The surface covered by the binder, a nanobody, ran from a helix into the neighbouring strand and loop of its target, a DUF4240 domain-containing protein from Streptomyces. It offered both acidic and hydrophobic side chains. All structures and binding effects described here were computed, not measured.

Target: MIDTFWKMVDAQLNELKKAKTADDVIKILGETREGEAFFAGGSGDDVMGALFGAGWSLEWAEADYYWLMKAPDGSQITYIEGDVYRGDKR

Starting nanobody: QVQLVESGGGPVEAGGSLRLSCAASGRTDSIRLMAWFRQAPGKEREFLSVLLVSTGLPSIADSVKGRFTMSRDPAKITVYLQMNGLKPEDTAVYYCAASSRRRRGPPGDEDFYDDWGQGTQVTVSS

Here is the predicted structure of the unmutated complex.
Amino acid sequence: MIDTFWKMVDAQLNELKKAKTADDVIKILGETREGEAFFAGGSGDDVMGALFGAGWSLEWAEADYYWLMKAPDGSQITYIEGDVYRGDKR
Amino acid sequence: QVQLVESGGGPVEAGGSLRLSCAASGRTDSIRLMAWFRQAPGKEREFLSVLLVSTGLPSIADSVKGRFTMSRDPAKITVYLQMNGLKPEDTAVYYCAASSRRRRGPPGDEDFYDDWGQGTQVTVSS
């Protein structure tokens, strides 16, 4: 049970390393509302690192739990304490 | 306190490659992000890349993407800048920087970083 949860988190992080747009991120994490998703792994740095691997740039940061990144296509993701938003939602 | 020491600079012919190193010492367990900047004569410091220490993964500035890569030693806080296809316009002093505390703002800004190395000179001849 716990092993299955962390395998899911690892699979999401591996898919995020291939995400080229904000829509890709929302789809990979599972859209909970239009343009919104949630990363349950507990580490914003893990998400940030995966997106670095996919060619994204870090546009703004306050903390590991609060940041804005820009995809290669110019679309953006805001991360706030596990919540993930399409666009600049600071 | 974090101390950063760059090395690996020097003269190189156009089209050549260099690998710069930055060794961190002191309170290295507090470092979250490490970056490379450069400063050509008469110019402001230019952001090149930033690496998230916890994952070892970098983001590279568009101006050098495809030619420069950044990485870290898996066992210690040492980061590298691999520079390929060097051009005379890459001639600059290259600086390593670290954020040893959280800062608000863009990581491309110099003020985002708490600690800086002394720099290492790279000179690319035509």
């Amino acid at each position: 049970m716990i092993d299955t949860f962390w395998k899911m988190v690892d699979a999401q992080l591996n898919e995020l390393k291939k995400a080229k747009t904000a829509d890709d991120v929302i789809k990979i994490l599972g859209e909970t509302r239009e343009g919104e998703a949630f990363f349950a792994g507990g580490s914003g740095d893990d998400v940030m690192g995966a997106l670095f691997g996919a060619g994204w740039s870090l546009e703004w940061a306050e903390a590991d739990y609060y940041w804005l990144m820009k995809a290669p296509d110019g679309s953006q993701i805001t991360y706030i304490e596990g919540d993930v938003y399409r666009g600049d939602k600071r | 306190q974090v101390q950063l020491v760059e090395s690996g600079g020097g003269p190189v012919e156009a089209g050549g490659s260099l690998r710069l190193s930055c060794a961190a010492s002191g309170r290295t367990d507090s470092i979250r992000l490490m970056a490379w900047f450069r400063q050509a004569p008469g110019k402001e410091r230019e952001f090149l890349s930033v690496l998230l220490v916890s994952t070892g993964l970098p983001s590279i500035a568009d101006s050098v993407k495809g030619r420069f890569t950044m990485s870290r030693d898996p066992a210690k806080i040492t980061v590298y800048l691999q520079m390929n296809g060097l051009k005379p316009e890459d001639t600059a002093v290259y600086y390593c920087a670290a954020s040893s505390r959280r800062r608000r703002g863009p990581p491309g800004d110099e003020d985002f970083y708490d600690d800086w190395g002394q720099g290492t000179q790279v000179t690319v001849s035509s």

Numbering is sequential along each chain, with no antibody scheme. Replacements were always in the binder, and each candidate was compared with the parent sequence, the best design up to that point.

## Candidate 1

R32W+R102G removed arginines from CDR1 and CDR3 of the starting design, whose placement was too uncertain to assign contacts. Predicted binding was far stronger, and this became the parent sequence. W32 hydrogen-bonded to target D45 and packed against A61, A63 and D64, while G102 grazed target E62. Tryptophan, a broad ring bearing a hydrogen-bond donor, plausibly suited this partly acidic patch, though neither replacement was tested alone.

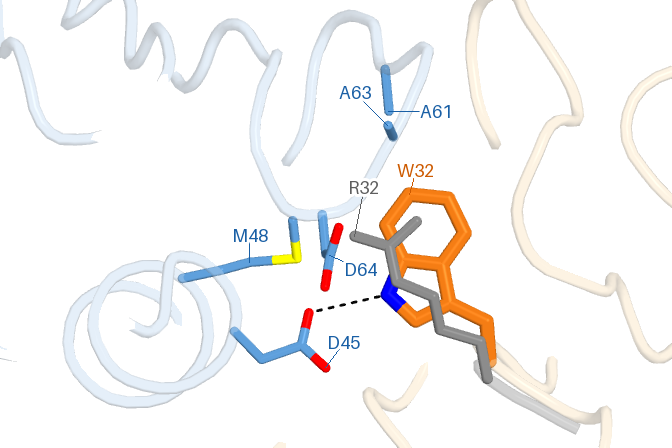
R32W beside target D45, M48, A61, A63 and D64, with the old side chain gray, the new one orange and target residues blue. Only one of the repeated predictions is pictured each time, with dashes for its possible hydrogen bonds; the text follows the consensus of the predictions, so the two can differ.

## Candidate 2

P58L+R101Y replaced a CDR2 proline that brushed target F52 and a CDR3 arginine that formed salt bridges with target D45 and D64. The candidate underperformed badly in silico. Binder L58 still only brushed F52, and Y101 found no stable partner. The ring may have fitted poorly, or CDR2 may have needed proline's rigidity.

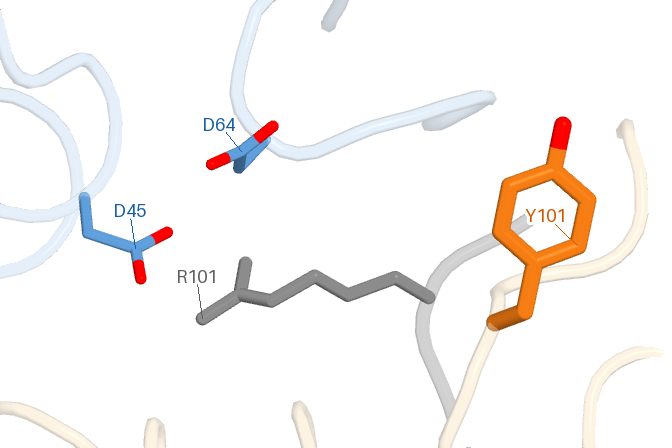
R101Y with target D45 and D64.

## Candidate 3

In L33R+S59D, the CDR1 leucine had lightly touched target L58, while the CDR2 serine had rested on target F52 and hydrogen-bonded to the backbone of W56. The pair was predicted to be strongly deleterious. No reliable pose remained, perhaps because charge was unwelcome beside these hydrophobic residues.

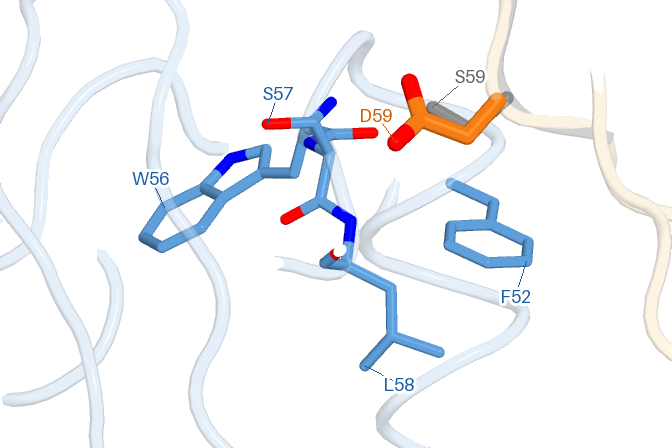
S59D laid onto the earlier design's pose, near target F52, W56, S57 and L58.

## Candidate 4

S59V+R104H changed the same serine and a CDR3 arginine that packed and formed a salt bridge with target E62. Predicted binding was much weaker, and the binder could not be placed with confidence. Valine lacks a hydroxyl, and histidine is shorter than arginine and mostly uncharged, so both polar links were probably compromised.

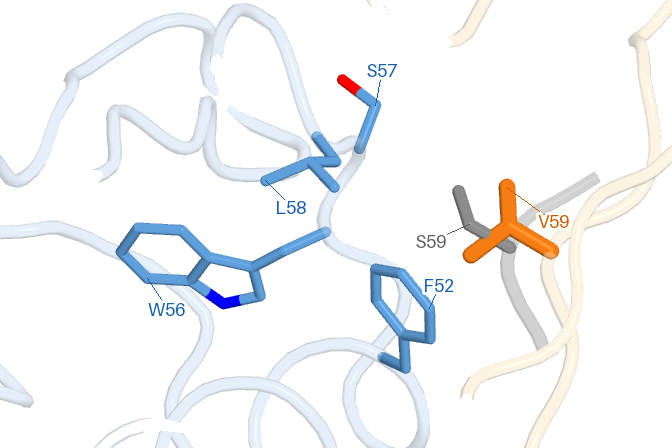
S59V with target F52, W56, S57 and L58.

## Candidate 5

L57V+F112Y altered a CDR2 leucine lying against target G49 and a CDR3 phenylalanine lying against target A61. The candidate outperformed the parent sequence in silico and took its place. V57 packed on target F52, and Y112 kept the A61 contact. Elsewhere, binder W32 reached target M48, binder G102 made a backbone hydrogen bond with target E62, and binder T55 stopped packing on G49. The shorter valine may have let the interface settle differently.

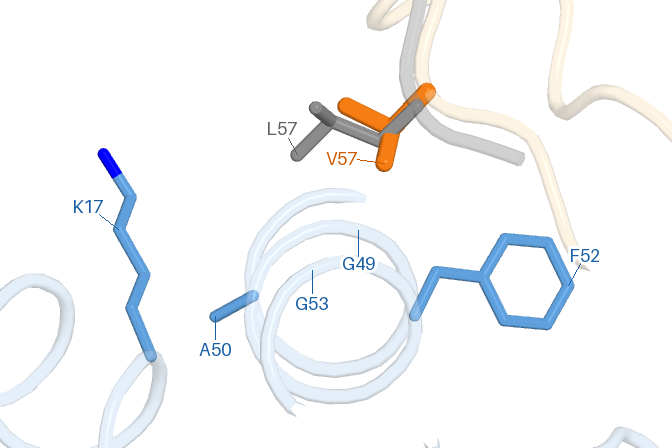
L57V with target G49, A50, F52 and G53.

## Candidate 6

R101P+P107T replaced the arginine paired with target D45 and D64, and a CDR3 proline packed against target L58 and W60. Predicted binding was stronger, and both replacements were carried forward. P101 merely skimmed target E62, so the salt bridges were dispensable in this combination. T107 kept the packing, extended it to target A61, and hydrogen-bonded to the backbones of L58 and E59. Binder L33 also settled against target L58. Unlike proline, threonine has a backbone NH and a hydroxyl, which probably suited the strand's edge.

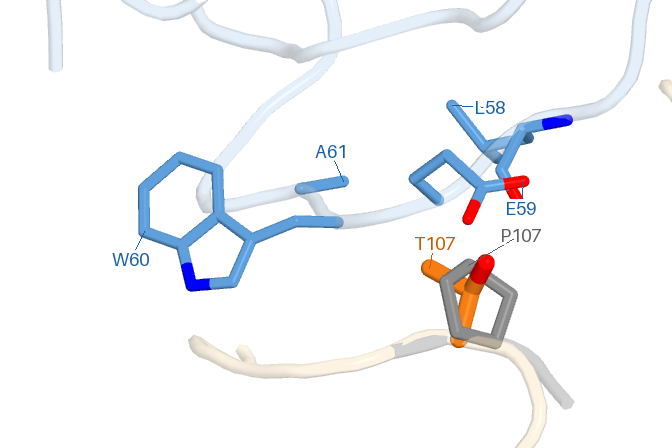
P107T along target L58, E59, W60 and A61.

## Candidate 7

W32N+S54N changed two residues hydrogen-bonded to target D45, the tryptophan also covering target M48, A61, A63 and D64. In silico, the result fell far below the parent sequence. N54 preserved its hydrogen bond, but N32 hardly reached D45, and the backbone bond from binder G102 to target E62 disappeared. Losing the large ring was the likelier cause.

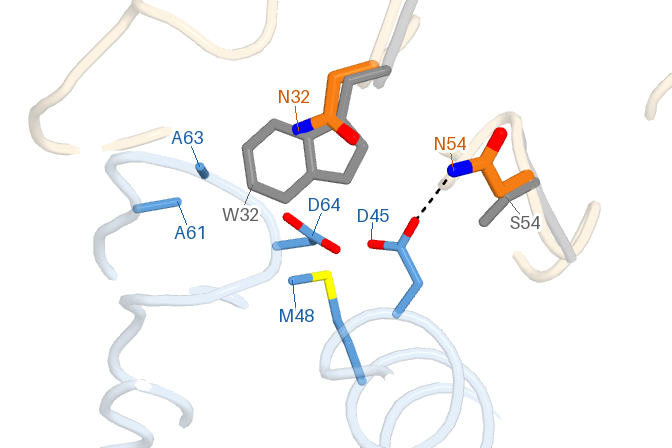
W32N+S54N with target D45, M48, A61, A63 and D64.

## Candidate 8

W32S+V57L shrank that tryptophan and restored leucine where valine had touched target G49 and F52. The combination was predicted to be highly deleterious. S32 held no lasting contact, and binder G102 again lost its bond. L57 kept only G49, which binder T55 also regained. A small polar residue apparently could not span the patch that tryptophan had covered.

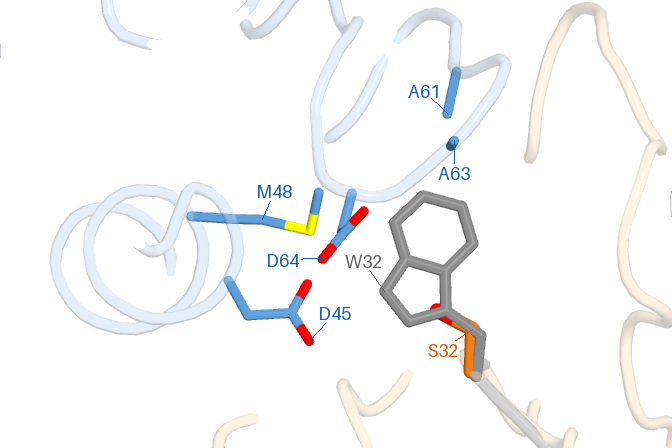
W32S with target D45, M48, A61, A63 and D64.

## Candidate 9

S54E+S59R put charges in place of two CDR2 serines, hydrogen-bonded respectively to target D45 and the W56 backbone. Predicted binding was far weaker, with no dependable pose. Glutamate may have been repelled by D45, and arginine may have been too long for the space beside target F52.

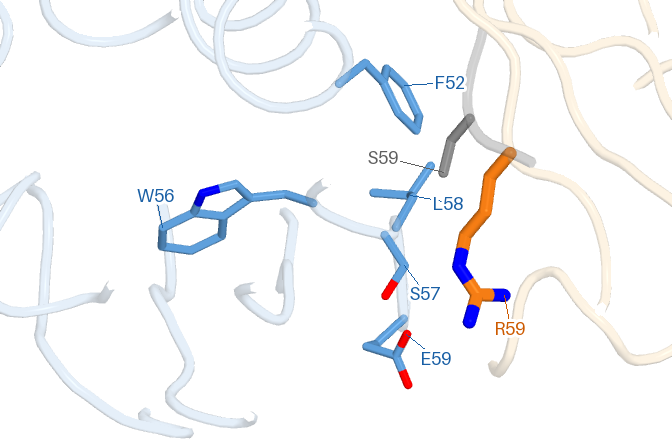
S59R with target F52, W56, S57, L58 and E59.

## Candidate 10

S59Y+Y112F enlarged the serine touching target F52 and W56, and removed the hydroxyl from the tyrosine on target A61. This candidate underperformed by a wide margin in silico. Y59 packed against target F52, W56 and S57 but lost the backbone hydrogen bond. F112 stayed on A61, although binder T107 left it. Extra packing seemingly could not substitute for a small, well-placed hydroxyl.

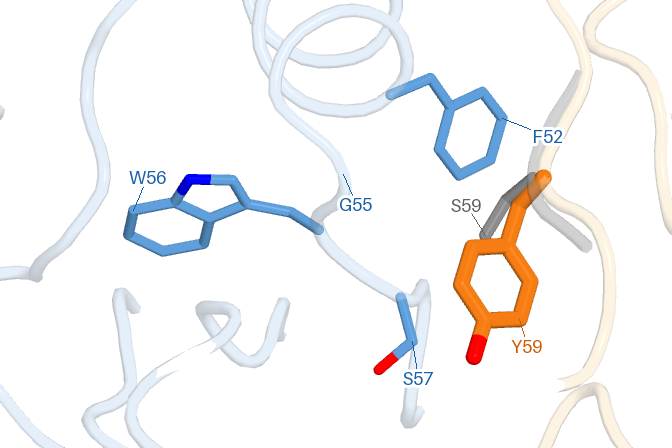
S59Y with target F52, G55, W56 and S57.

## Candidate 11

L33F+G105K changed the leucine resting on target L58 and a CDR3 glycine whose backbone hydrogen-bonded to that of target A61. The predicted effect was severely deleterious, and the pose became uncertain. Either larger residue could have caused crowding, particularly where glycine had let the two backbones approach closely.

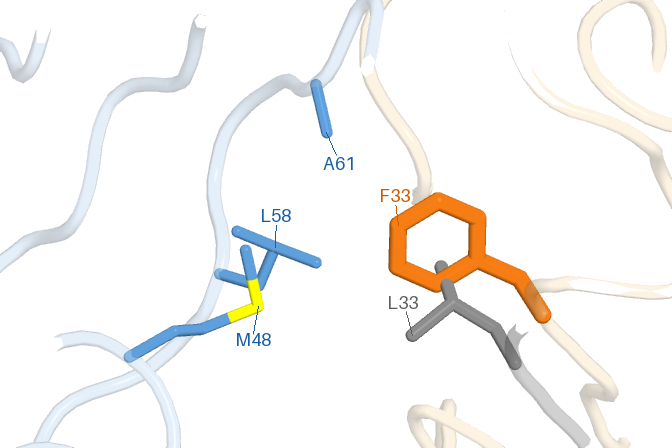
L33F with target M48, L58 and A61.

## Candidate 12

S99V+G102N replaced a CDR3 serine with no persistent target contact and the glycine bonded to the backbone of target E62. The pair was predicted to be beneficial and entered the parent sequence. V99 remained off the target, and N102 only grazed E62. Binder P101 gained packing on target D64, while binder L33 and Y112 lost theirs on target L58 and A61. These contacts did not explain the improvement.

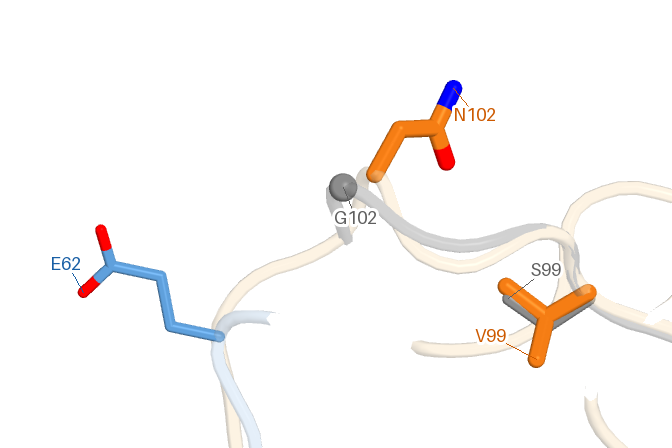
S99V+G102N with target E62.

## Candidate 13

P58Q+G105T altered the proline that skimmed target F52 and the glycine bonded to target A61. Predicted binding dropped sharply, and no trustworthy placement emerged. Proline restricts a backbone and glycine permits unusual turns, so either replacement may have distorted its loop.

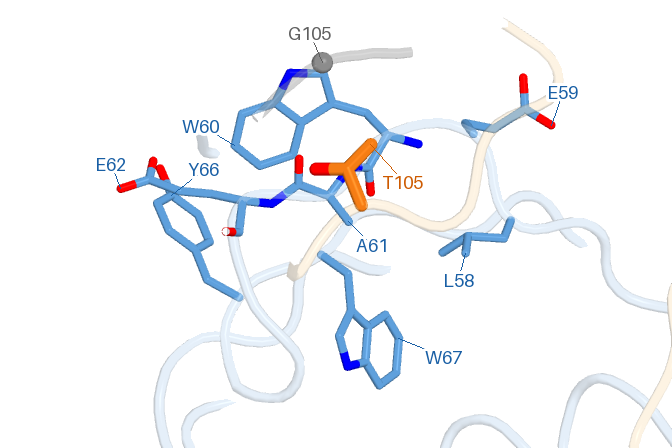
G105T laid onto the earlier design's pose, near target W60, A61, E62 and W67.

## Candidate 14

S54P+P101F exchanged the serine hydrogen-bonded to target D45 and the proline resting on target D64. The candidate heavily underperformed in silico. P54 touched D45 without a hydrogen bond, and F101 had no consistent contact. A lost donor could have contributed, as could a poor fit for aromatic rings at binder position 101.

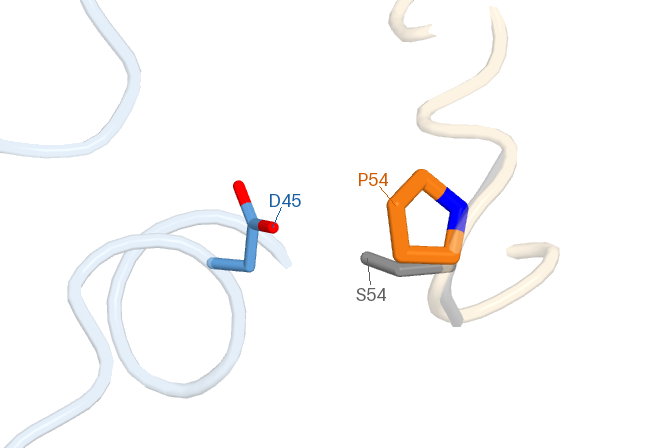
S54P with target D45.

## Candidate 15

T55V+R104Y replaced a CDR2 threonine that brushed target D45, D46 and G49, and the arginine that packed on target W60 and E62 and paired with the latter's charge. Predicted binding was weaker. V55 packed on D45, and Y104 retained both packing contacts but no salt bridge. Positive charge probably mattered here, though a nonpolar valine beside an aspartate may also have hurt.

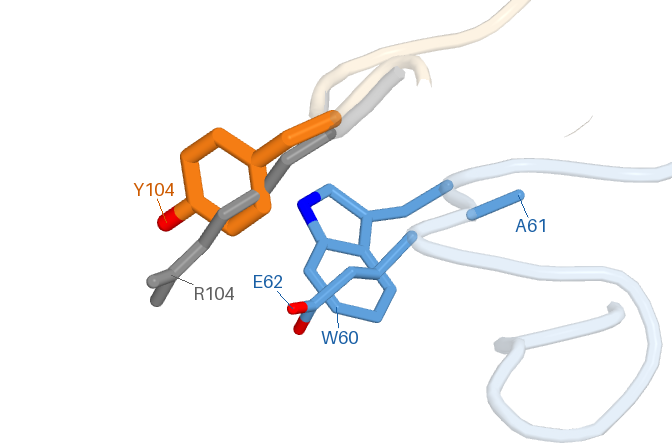
R104Y with target W60, A61 and E62.

## Candidate 16

L33Y+R104F placed aromatic rings at the leucine lightly touching target L58 and the arginine engaging target W60 and E62. The pair was predicted to be strongly deleterious, leaving no credible pose. Phenylalanine could not form the salt bridge. Since the pose had survived Y104, crowding by Y33 may have added to the damage.

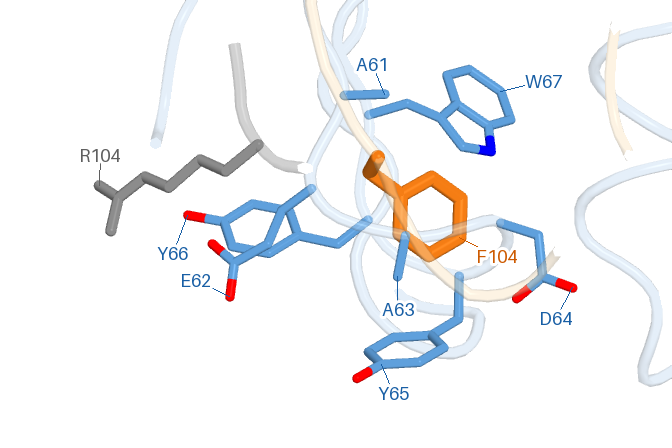
R104F laid onto the earlier design's pose, near target E62, D64, Y66 and W67.

## What the predictions favored

The best design was candidate 12, carrying R32W+L57V+S99V+R101P+G102N+P107T+F112Y. It had a confidently modelled interface and far stronger predicted binding than the start.

Final nanobody: QVQLVESGGGPVEAGGSLRLSCAASGRTDSIWLMAWFRQAPGKEREFLSVLLVSTGVPSIADSVKGRFTMSRDPAKITVYLQMNGLKPEDTAVYYCAAVSPNRRGPTGDEDYYDDWGQGTQVTVSS

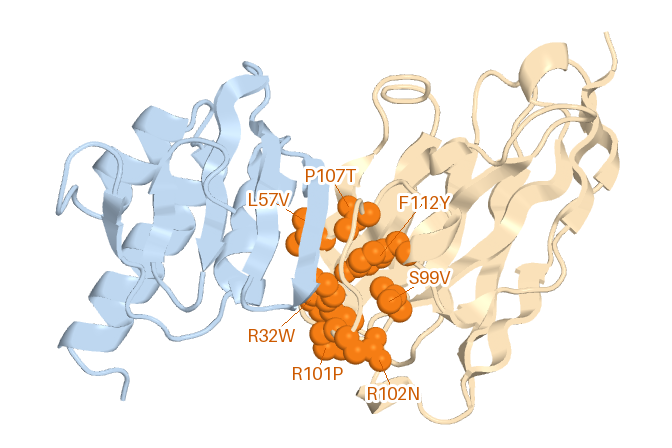
The final complex, with the target pale blue, the binder pale orange and side chains that differ from the start as orange spheres.

Because replacements came in pairs, each preference was an inference. At the target's helix, the predictions favored tryptophan at binder position 32, bridging target D45 and M48 to A61, A63 and D64, and a small hydrogen-bond donor at binder position 54 facing D45. Binder V50, L52 and V57 supplied aliphatic packing around target F52, beside binder S59, whose small polar side chain reached the target's W56 backbone.

Along the target's strand, the predictions favored backbone pairing through binder G105 and T107, with the long, positive binder R104 meeting target E62. Charge was not needed everywhere, since binder P101 sufficed beside target D64.

The changes to avoid, all seen in candidates with weaker predicted binding, were small residues at binder position 32, larger ones at 33, 59 or 105, aromatic rings at 101, glutamate or proline at 54, and loss of binder P58 or R104.